The binder covered a largely helical surface of a transposase IS116/IS110/IS902 C-terminal domain-containing protein from unclassified Methylococcaceae. One part of that surface ran along the target's N-terminal helix, and another crossed helices further along the chain, mixing hydrophobic patches with charged side chains. The starting design, a 68-residue minibinder, met it with helices 1 and 3.

Target sequence: MRKRIKQIDKEQENLMALSMKLIKANTEYLNAYENITSIKGLGQKSGIVLLYLFLRYPNASRQQITALTGLDPVQRESGTSLKHKTRMSKQGISLVRGLLYMPILSTVQHNDEMKRFYERLVESGKVKMSAQIAVMRKVVLLAHSLYKNNEKYDETKYLNFI

Starting binder: DEEEIEEIFKDLVEFLKDNGKDDEAKKLEKKFEKAKKIKNPSERKMDILLVLKSAQLAGLKVIIAFLK

All structures and binding effects here were computed, and none has been checked by experiment. Substitutions always refer to the binder, and each design was built on and compared with the current lead, meaning the best design up to that point.

## Design 1: L50Y

Think of L50Y as a predicted upgrade to binding. Leucine on binder helix 3 had rested against target M1, R4, I5 and I8, and tyrosine kept the same partners, while binder K53 also reached target I8. The larger side chain may have covered this partly greasy, partly charged surface more fully. This design became the current lead.

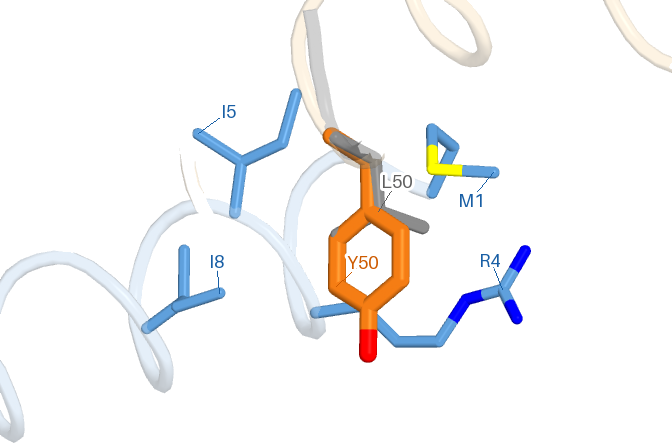
L50Y beside target M1, R4, I5 and I8, with the old side chain in gray, the new one in orange and target residues in blue. Throughout, dashed lines are the polar contacts of just the one model drawn; the text follows the consensus of the predictions, so the two can differ.

## Design 2: E4L/D18L/L57K

E4L/D18L/L57K improved predicted target engagement. On helix 1, L4 added target Y101 to the glutamate's contact with M129. L18 kept target Q91 and gained K90, plus a backbone hydrogen bond with Q91. On helix 3, K57 gave up target Q12, kept L15, reached I8 and formed a salt bridge with E11, which leucine could only lean on.

Both better hydrophobic packing and the new charge pair were plausible contributors, but their effects could not be separated. All three substitutions were carried forward.

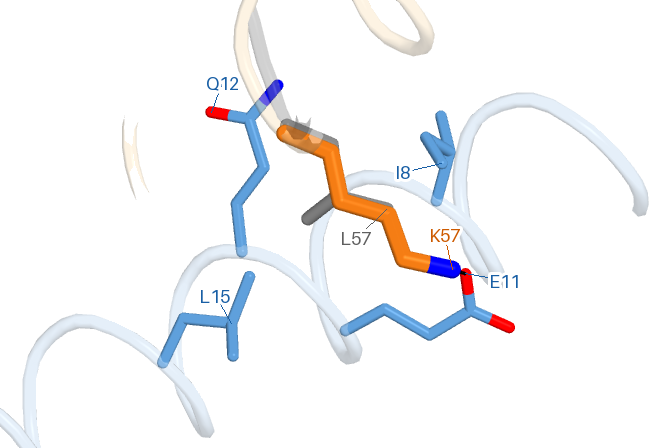
L57K with target I8, E11, Q12 and L15.

## Design 3: D11G/M46L/L67F

With D11G/M46L/L67F, the modelled complex seemed just as tightly bound. Glycine on helix 1 lost the aspartate's salt bridge to target R97. On helix 3, L46 kept target M1 and R2 and added I5, while F67 left S19, kept L22 and Y29, and reached I23, L51 and Y52. Extra packing may have offset the lost charge pair, or each change may have mattered little. The current lead stayed.

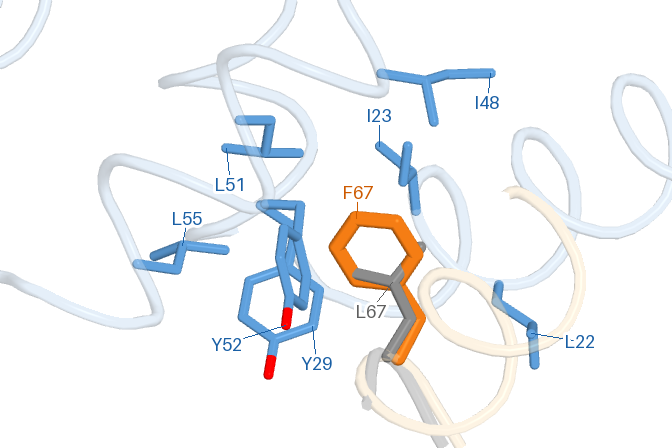
L67F among target L22, I23, Y29, I48, L51, Y52 and L55.

## Design 4: L4A/F66M/L67G

I'd call L4A/F66M/L67G a heavy loser for predicted binding. A4 no longer reached target Y101. At the end of helix 3, M66 kept target R56 but lost the phenylalanine's contacts with Y52 and L55, and G67 gave up S19, L22 and Y29. Stripping hydrophobic bulk from separate patches probably did the damage, though no single substitution could be blamed. None was kept.

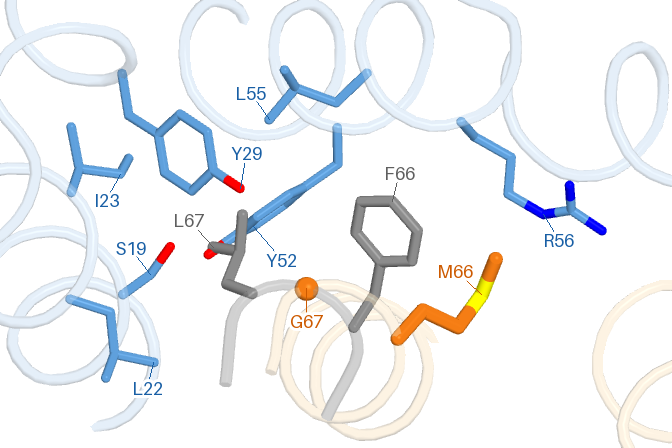
L67G and F66M near target S19, L22, Y29, Y52, L55 and R56.

## Design 5: L4I

Think of L4I as neutral for predicted binding. Leucine had sat against target Y101 and M129, whereas isoleucine, which branches closer to the backbone, only grazed them. A snug fit here was apparently not essential, and the current lead kept L4.

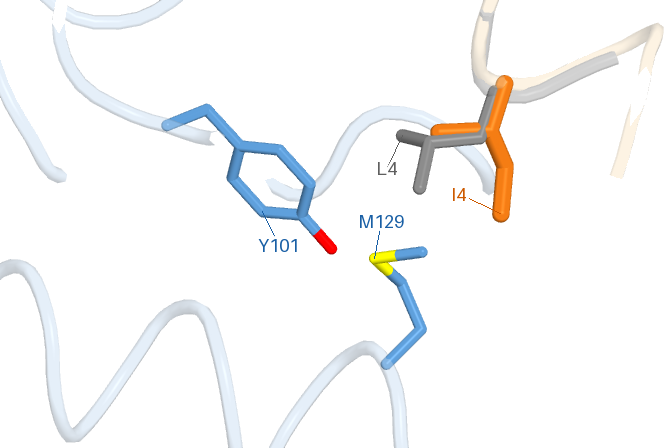
L4I next to target Y101 and M129.

## Design 6: L60P

L60P sharply reduced predicted target engagement. Leucine had contacted target Q12 and L15, and proline shifted to L15 and M16. Elsewhere, binder F15 lost target Y52. Proline lacks the backbone NH that a helix needs for hydrogen bonding, so distortion of helix 3 was a likelier cause than the modest change of neighbours. It was discarded.

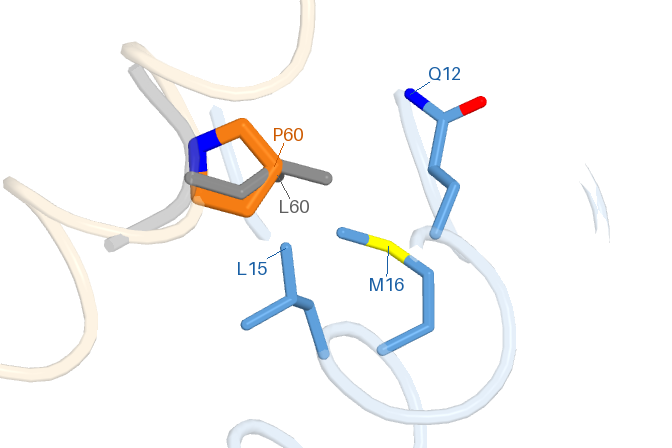
L60P with target Q12, L15 and M16.

## Design 7: D11G/K61M/L67F

With D11G/K61M/L67F, the complex was predicted to hold together about as well as the current lead. G11 again lost the salt bridge to target R97, and M61 touched target L15 just as lysine had. F67 spread across target L22, I23, Y29, I48, L51 and Y52. That hydrophobic patch had room for a ring, but the combination brought no net gain and was not kept.

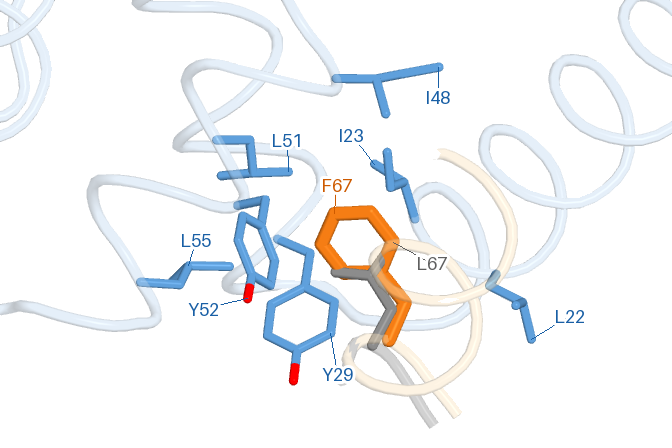
L67F surrounded by target L22, I23, Y29, I48, L51, Y52 and L55.

## Design 8: L67I

I'd call L67I neutral for predicted binding. Isoleucine held on to target S19 and L22 but lost Y29. A hydrophobic side chain of the same size seemed to cover enough of the patch despite its different shape. L67 remained.

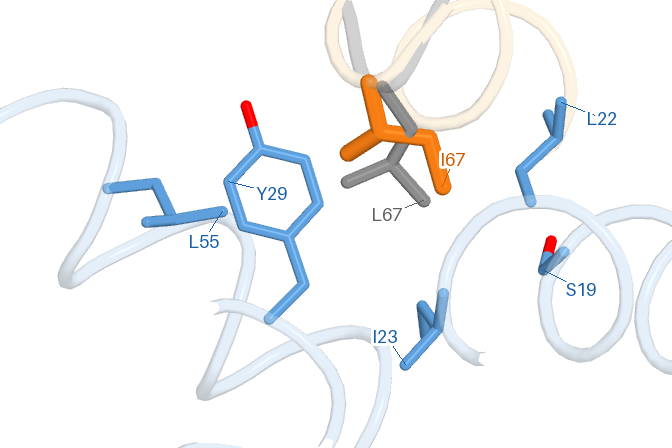
L67I near target S19, L22, I23, Y29 and L55.

## Design 9: L12N

Think of L12N as a step up in predicted binding. Leucine on helix 1 had lain against target G98 and L99. Asparagine lost L99 but stayed on G98 and hydrogen-bonded to its backbone. Glycine leaves the main chain accessible, which probably suited a short polar partner. The start of helix 1 also settled closer, with binder E3 touching target V74, and binder L4 and E7 touching target P73. This became the current lead.

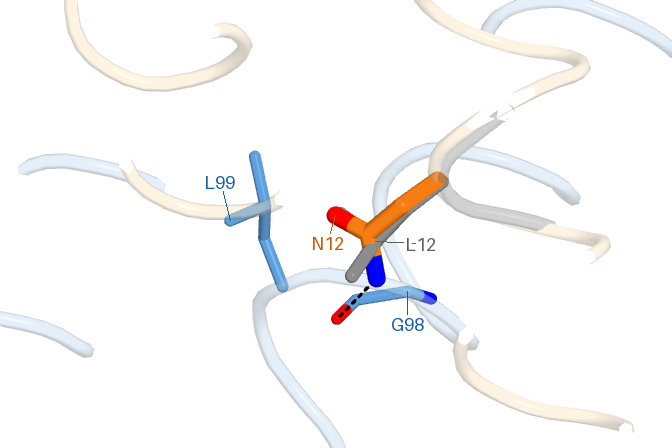
L12N beside target G98 and L99.

## Design 10: E43Q

E43Q left predicted target engagement comparable to the current lead. The glutamate on helix 3 had only brushed target M1, and glutamine made no consistent contact, as might be expected at the rim of the site. The salt bridge from binder D47 to target R4 disappeared without apparent cost. E43 was retained.

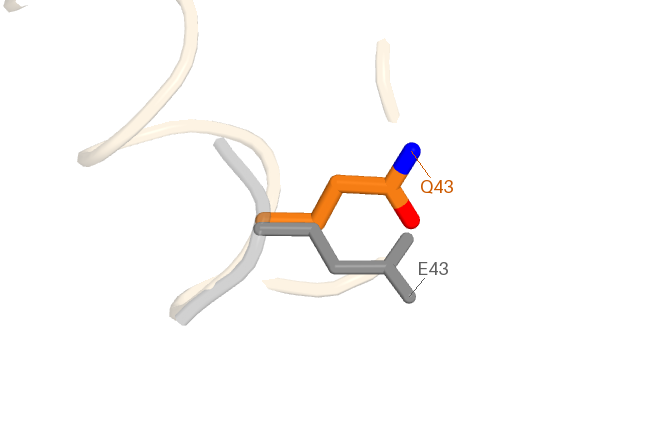
E43Q, with no target residue close enough to be drawn.

## Design 11: E14D

With E14D, the modelled complex seemed about as secure as before. Glutamate on helix 1 had reached target L82 and S94, while the shorter aspartate had no lasting partner. The binder's contacts with target P73 and V74 also went, suggesting that neither group of contacts carried much weight. The current lead was unchanged.

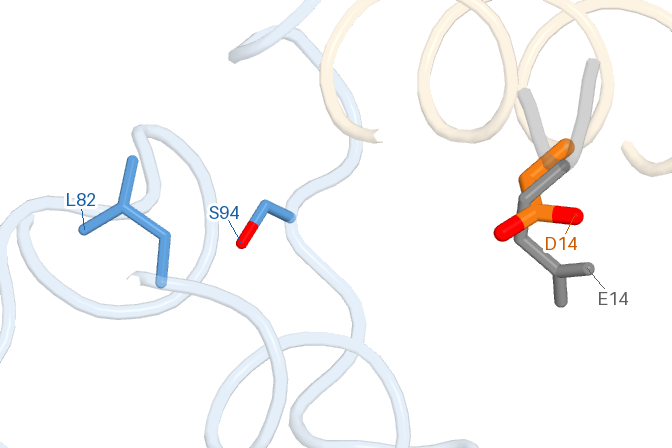
E14D with target L82 and S94.

## Design 12: E7A/Y50R/L60F

I'd call E7A/Y50R/L60F a draw for predicted binding. A7 still touched target P73 and V74. R50 kept the tyrosine's contacts with target R4, I5 and I8, probably through its long carbon stem, but put a positive charge near R4. F60 moved from target Q12 and L15 to M16, K45, V49 and L99. Better packing there might have masked charge repulsion, though this design could not show that. It was not carried forward.

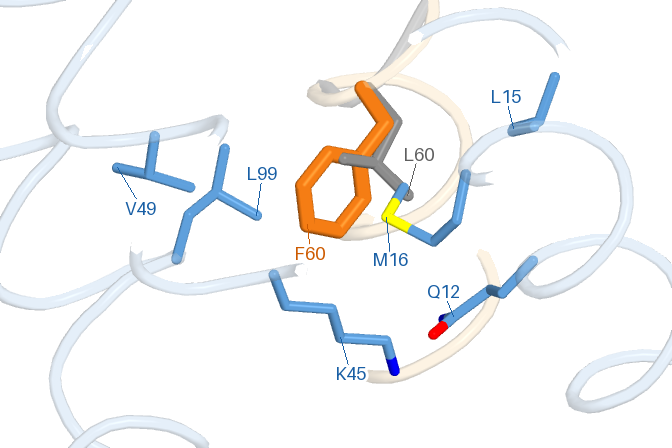
L60F among target Q12, L15, M16, K45, V49 and L99.

## Design 13: N12D

Think of N12D as an even trade in predicted binding. Aspartate stayed against target G98, but its hydrogen bond went to the backbone of L99 instead. This supported the idea that the position suited a small polar residue able to reach the target's main chain, whether charged or not. N12 stayed.

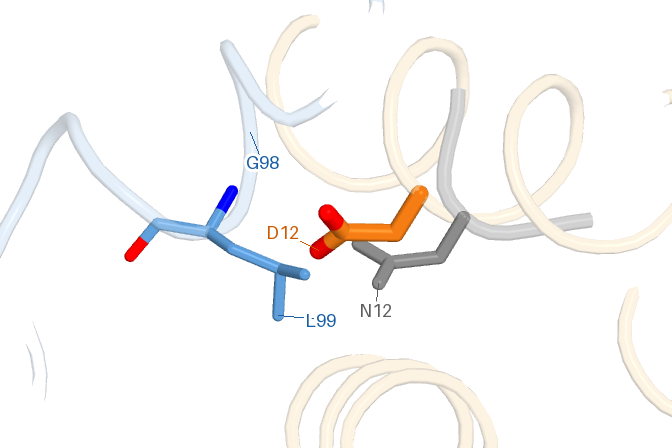
N12D beside target G98 and L99.

## Design 14: L49I

Predicted target engagement with L49I was much like that of the current lead. Leucine on helix 3 had leaned on target I5, and isoleucine scarcely reached it. That contact was probably minor, with binder M46, Y50 and K53 also covering I5. L49 was kept.

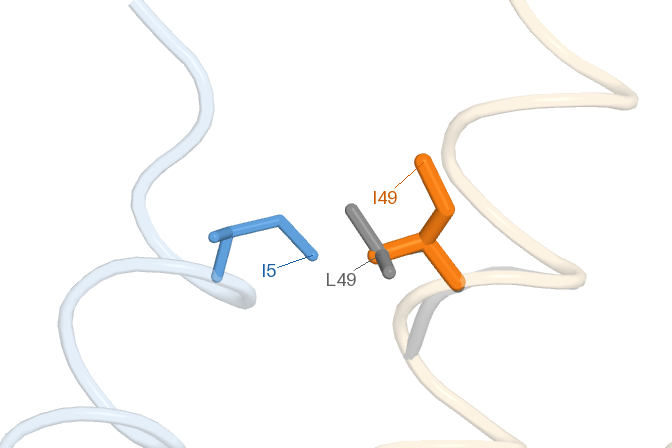
L49I next to target I5.

## Design 15: D11Q

With D11Q, the complex seemed just as tightly bound in the model. Glutamine still lay against target R97 but, being uncharged, lost the aspartate's salt bridge. This single substitution suggested that the charge pair was dispensable, in line with the designs containing D11G. The current lead kept D11.

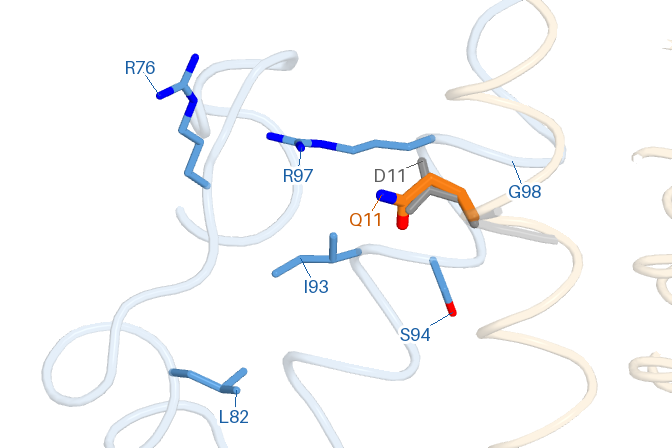
D11Q near target R76, L82, I93, S94, R97 and G98.

## Design 16: E14A

I'd call E14A neutral for predicted binding. Alanine lost target L82 and only skimmed S94. As with aspartate, shortening this side chain cost nothing evident, so the position looked peripheral. The substitution was not adopted.

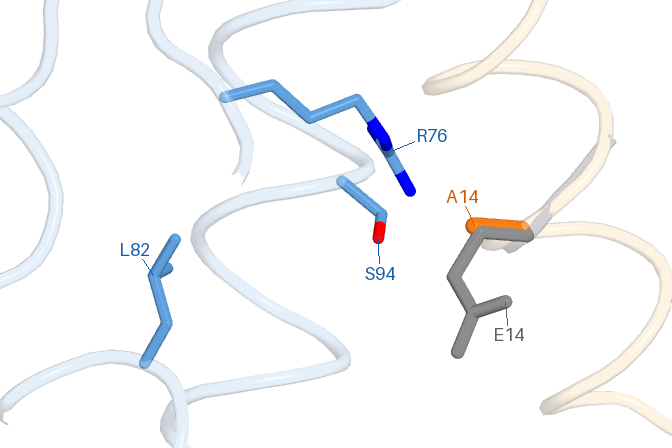
E14A with target R76, L82 and S94.

## Design 17: E14L/M46I/L67A

Think of E14L/M46I/L67A as a predicted downgrade to binding. L14 kept target S94 but lost L82, and I46 touched target M1 and I5 as methionine had. A67 abandoned target S19, I23 and Y29 and hardly reached L22. Since position 14 had been tolerant and position 46 kept its partners, the emptied hydrophobic patch was the main suspect, although L67A was never tested alone. The current lead stood.

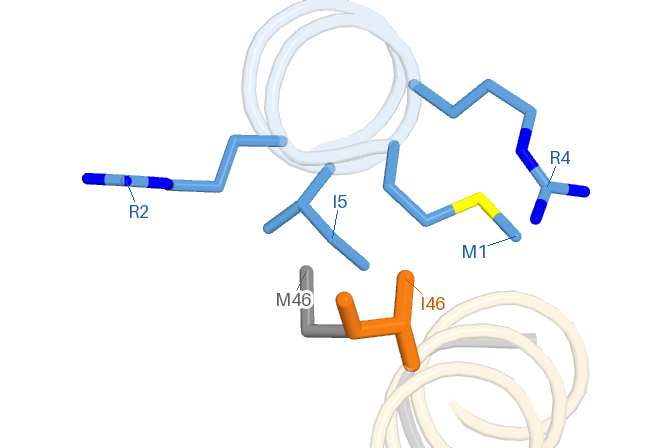
M46I near target M1, R2, R4 and I5.

## Design 18: K68Q

K68Q left expected target engagement about level. The binder's last residue, just beyond helix 3, touched target L22 as either lysine or glutamine. A leucine offers no charge to pair with, so the carbon portion of either side chain probably sufficed. K68 remained.

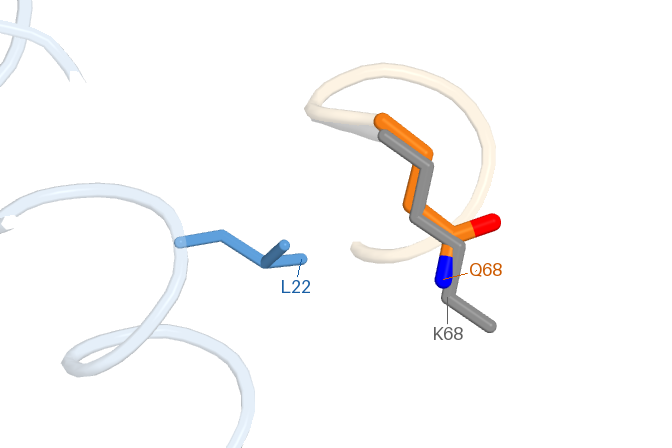
K68Q beside target L22.

## Design 19: K53L

With K53L, the modelled complex seemed far more loosely bound. Lysine on helix 3 had lain across target I5 and I8, formed a salt bridge with D9 and made a backbone hydrogen bond with Q12. With leucine, the binder adopted a different pose, placing this residue by target L15, M16 and L99. Lysine's combination of a greasy stem and a charged tip probably helped fix the helix's position. The substitution was rejected.

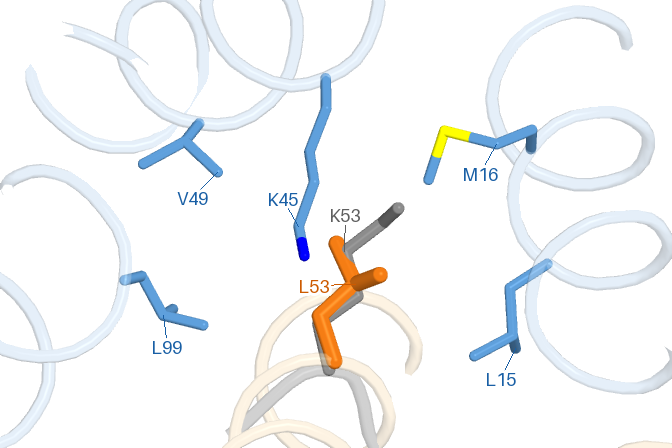
K53L with target L15, M16, K45, V49 and L99, showing the old binder laid onto the new pose.

## What this target wants from a binder

The best design overall was design 9, carrying E4L/L12N/D18L/L50Y/L57K. It was predicted to bind far better than the start, with a confidently modelled interface.

Final binder: DEELIEEIFKDNVEFLKLNGKDDEAKKLEKKFEKAKKIKNPSERKMDILYVLKSAQKAGLKVIIAFLK

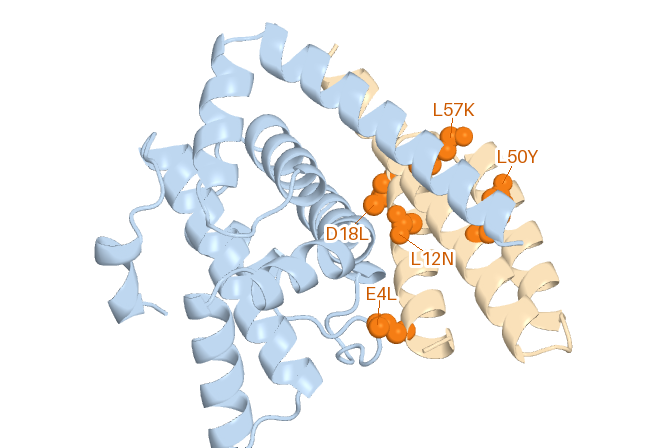
The whole final complex, with the target in pale blue, the binder in pale orange and side chains that differ from the start as orange spheres.

Along the target's N-terminal helix, the predictions favored a large side chain such as tyrosine at binder position 50 and lysine at 53, paired with target D9. Lysine at 57, facing target E11, belonged to an improved combination, as did leucines at 4 and 18. At binder position 12, they favored asparagine or aspartate, able to hydrogen-bond to the backbone at target G98 or L99.

The end of helix 3 appeared to need hydrophobic bulk, with F66 against target Y52 and L55, and leucine, isoleucine or phenylalanine at 67 against target L22 and its neighbours. The evidence against shrinking these residues came only from combined substitutions. Binder positions 11, 14, 43, 49 and 68 tolerated the changes tried, and the salt bridges to target R97 and R4 looked optional.

The predictions argued against proline at binder position 60, against replacing the lysine at 53 with leucine, and probably against glycine or alanine at 67.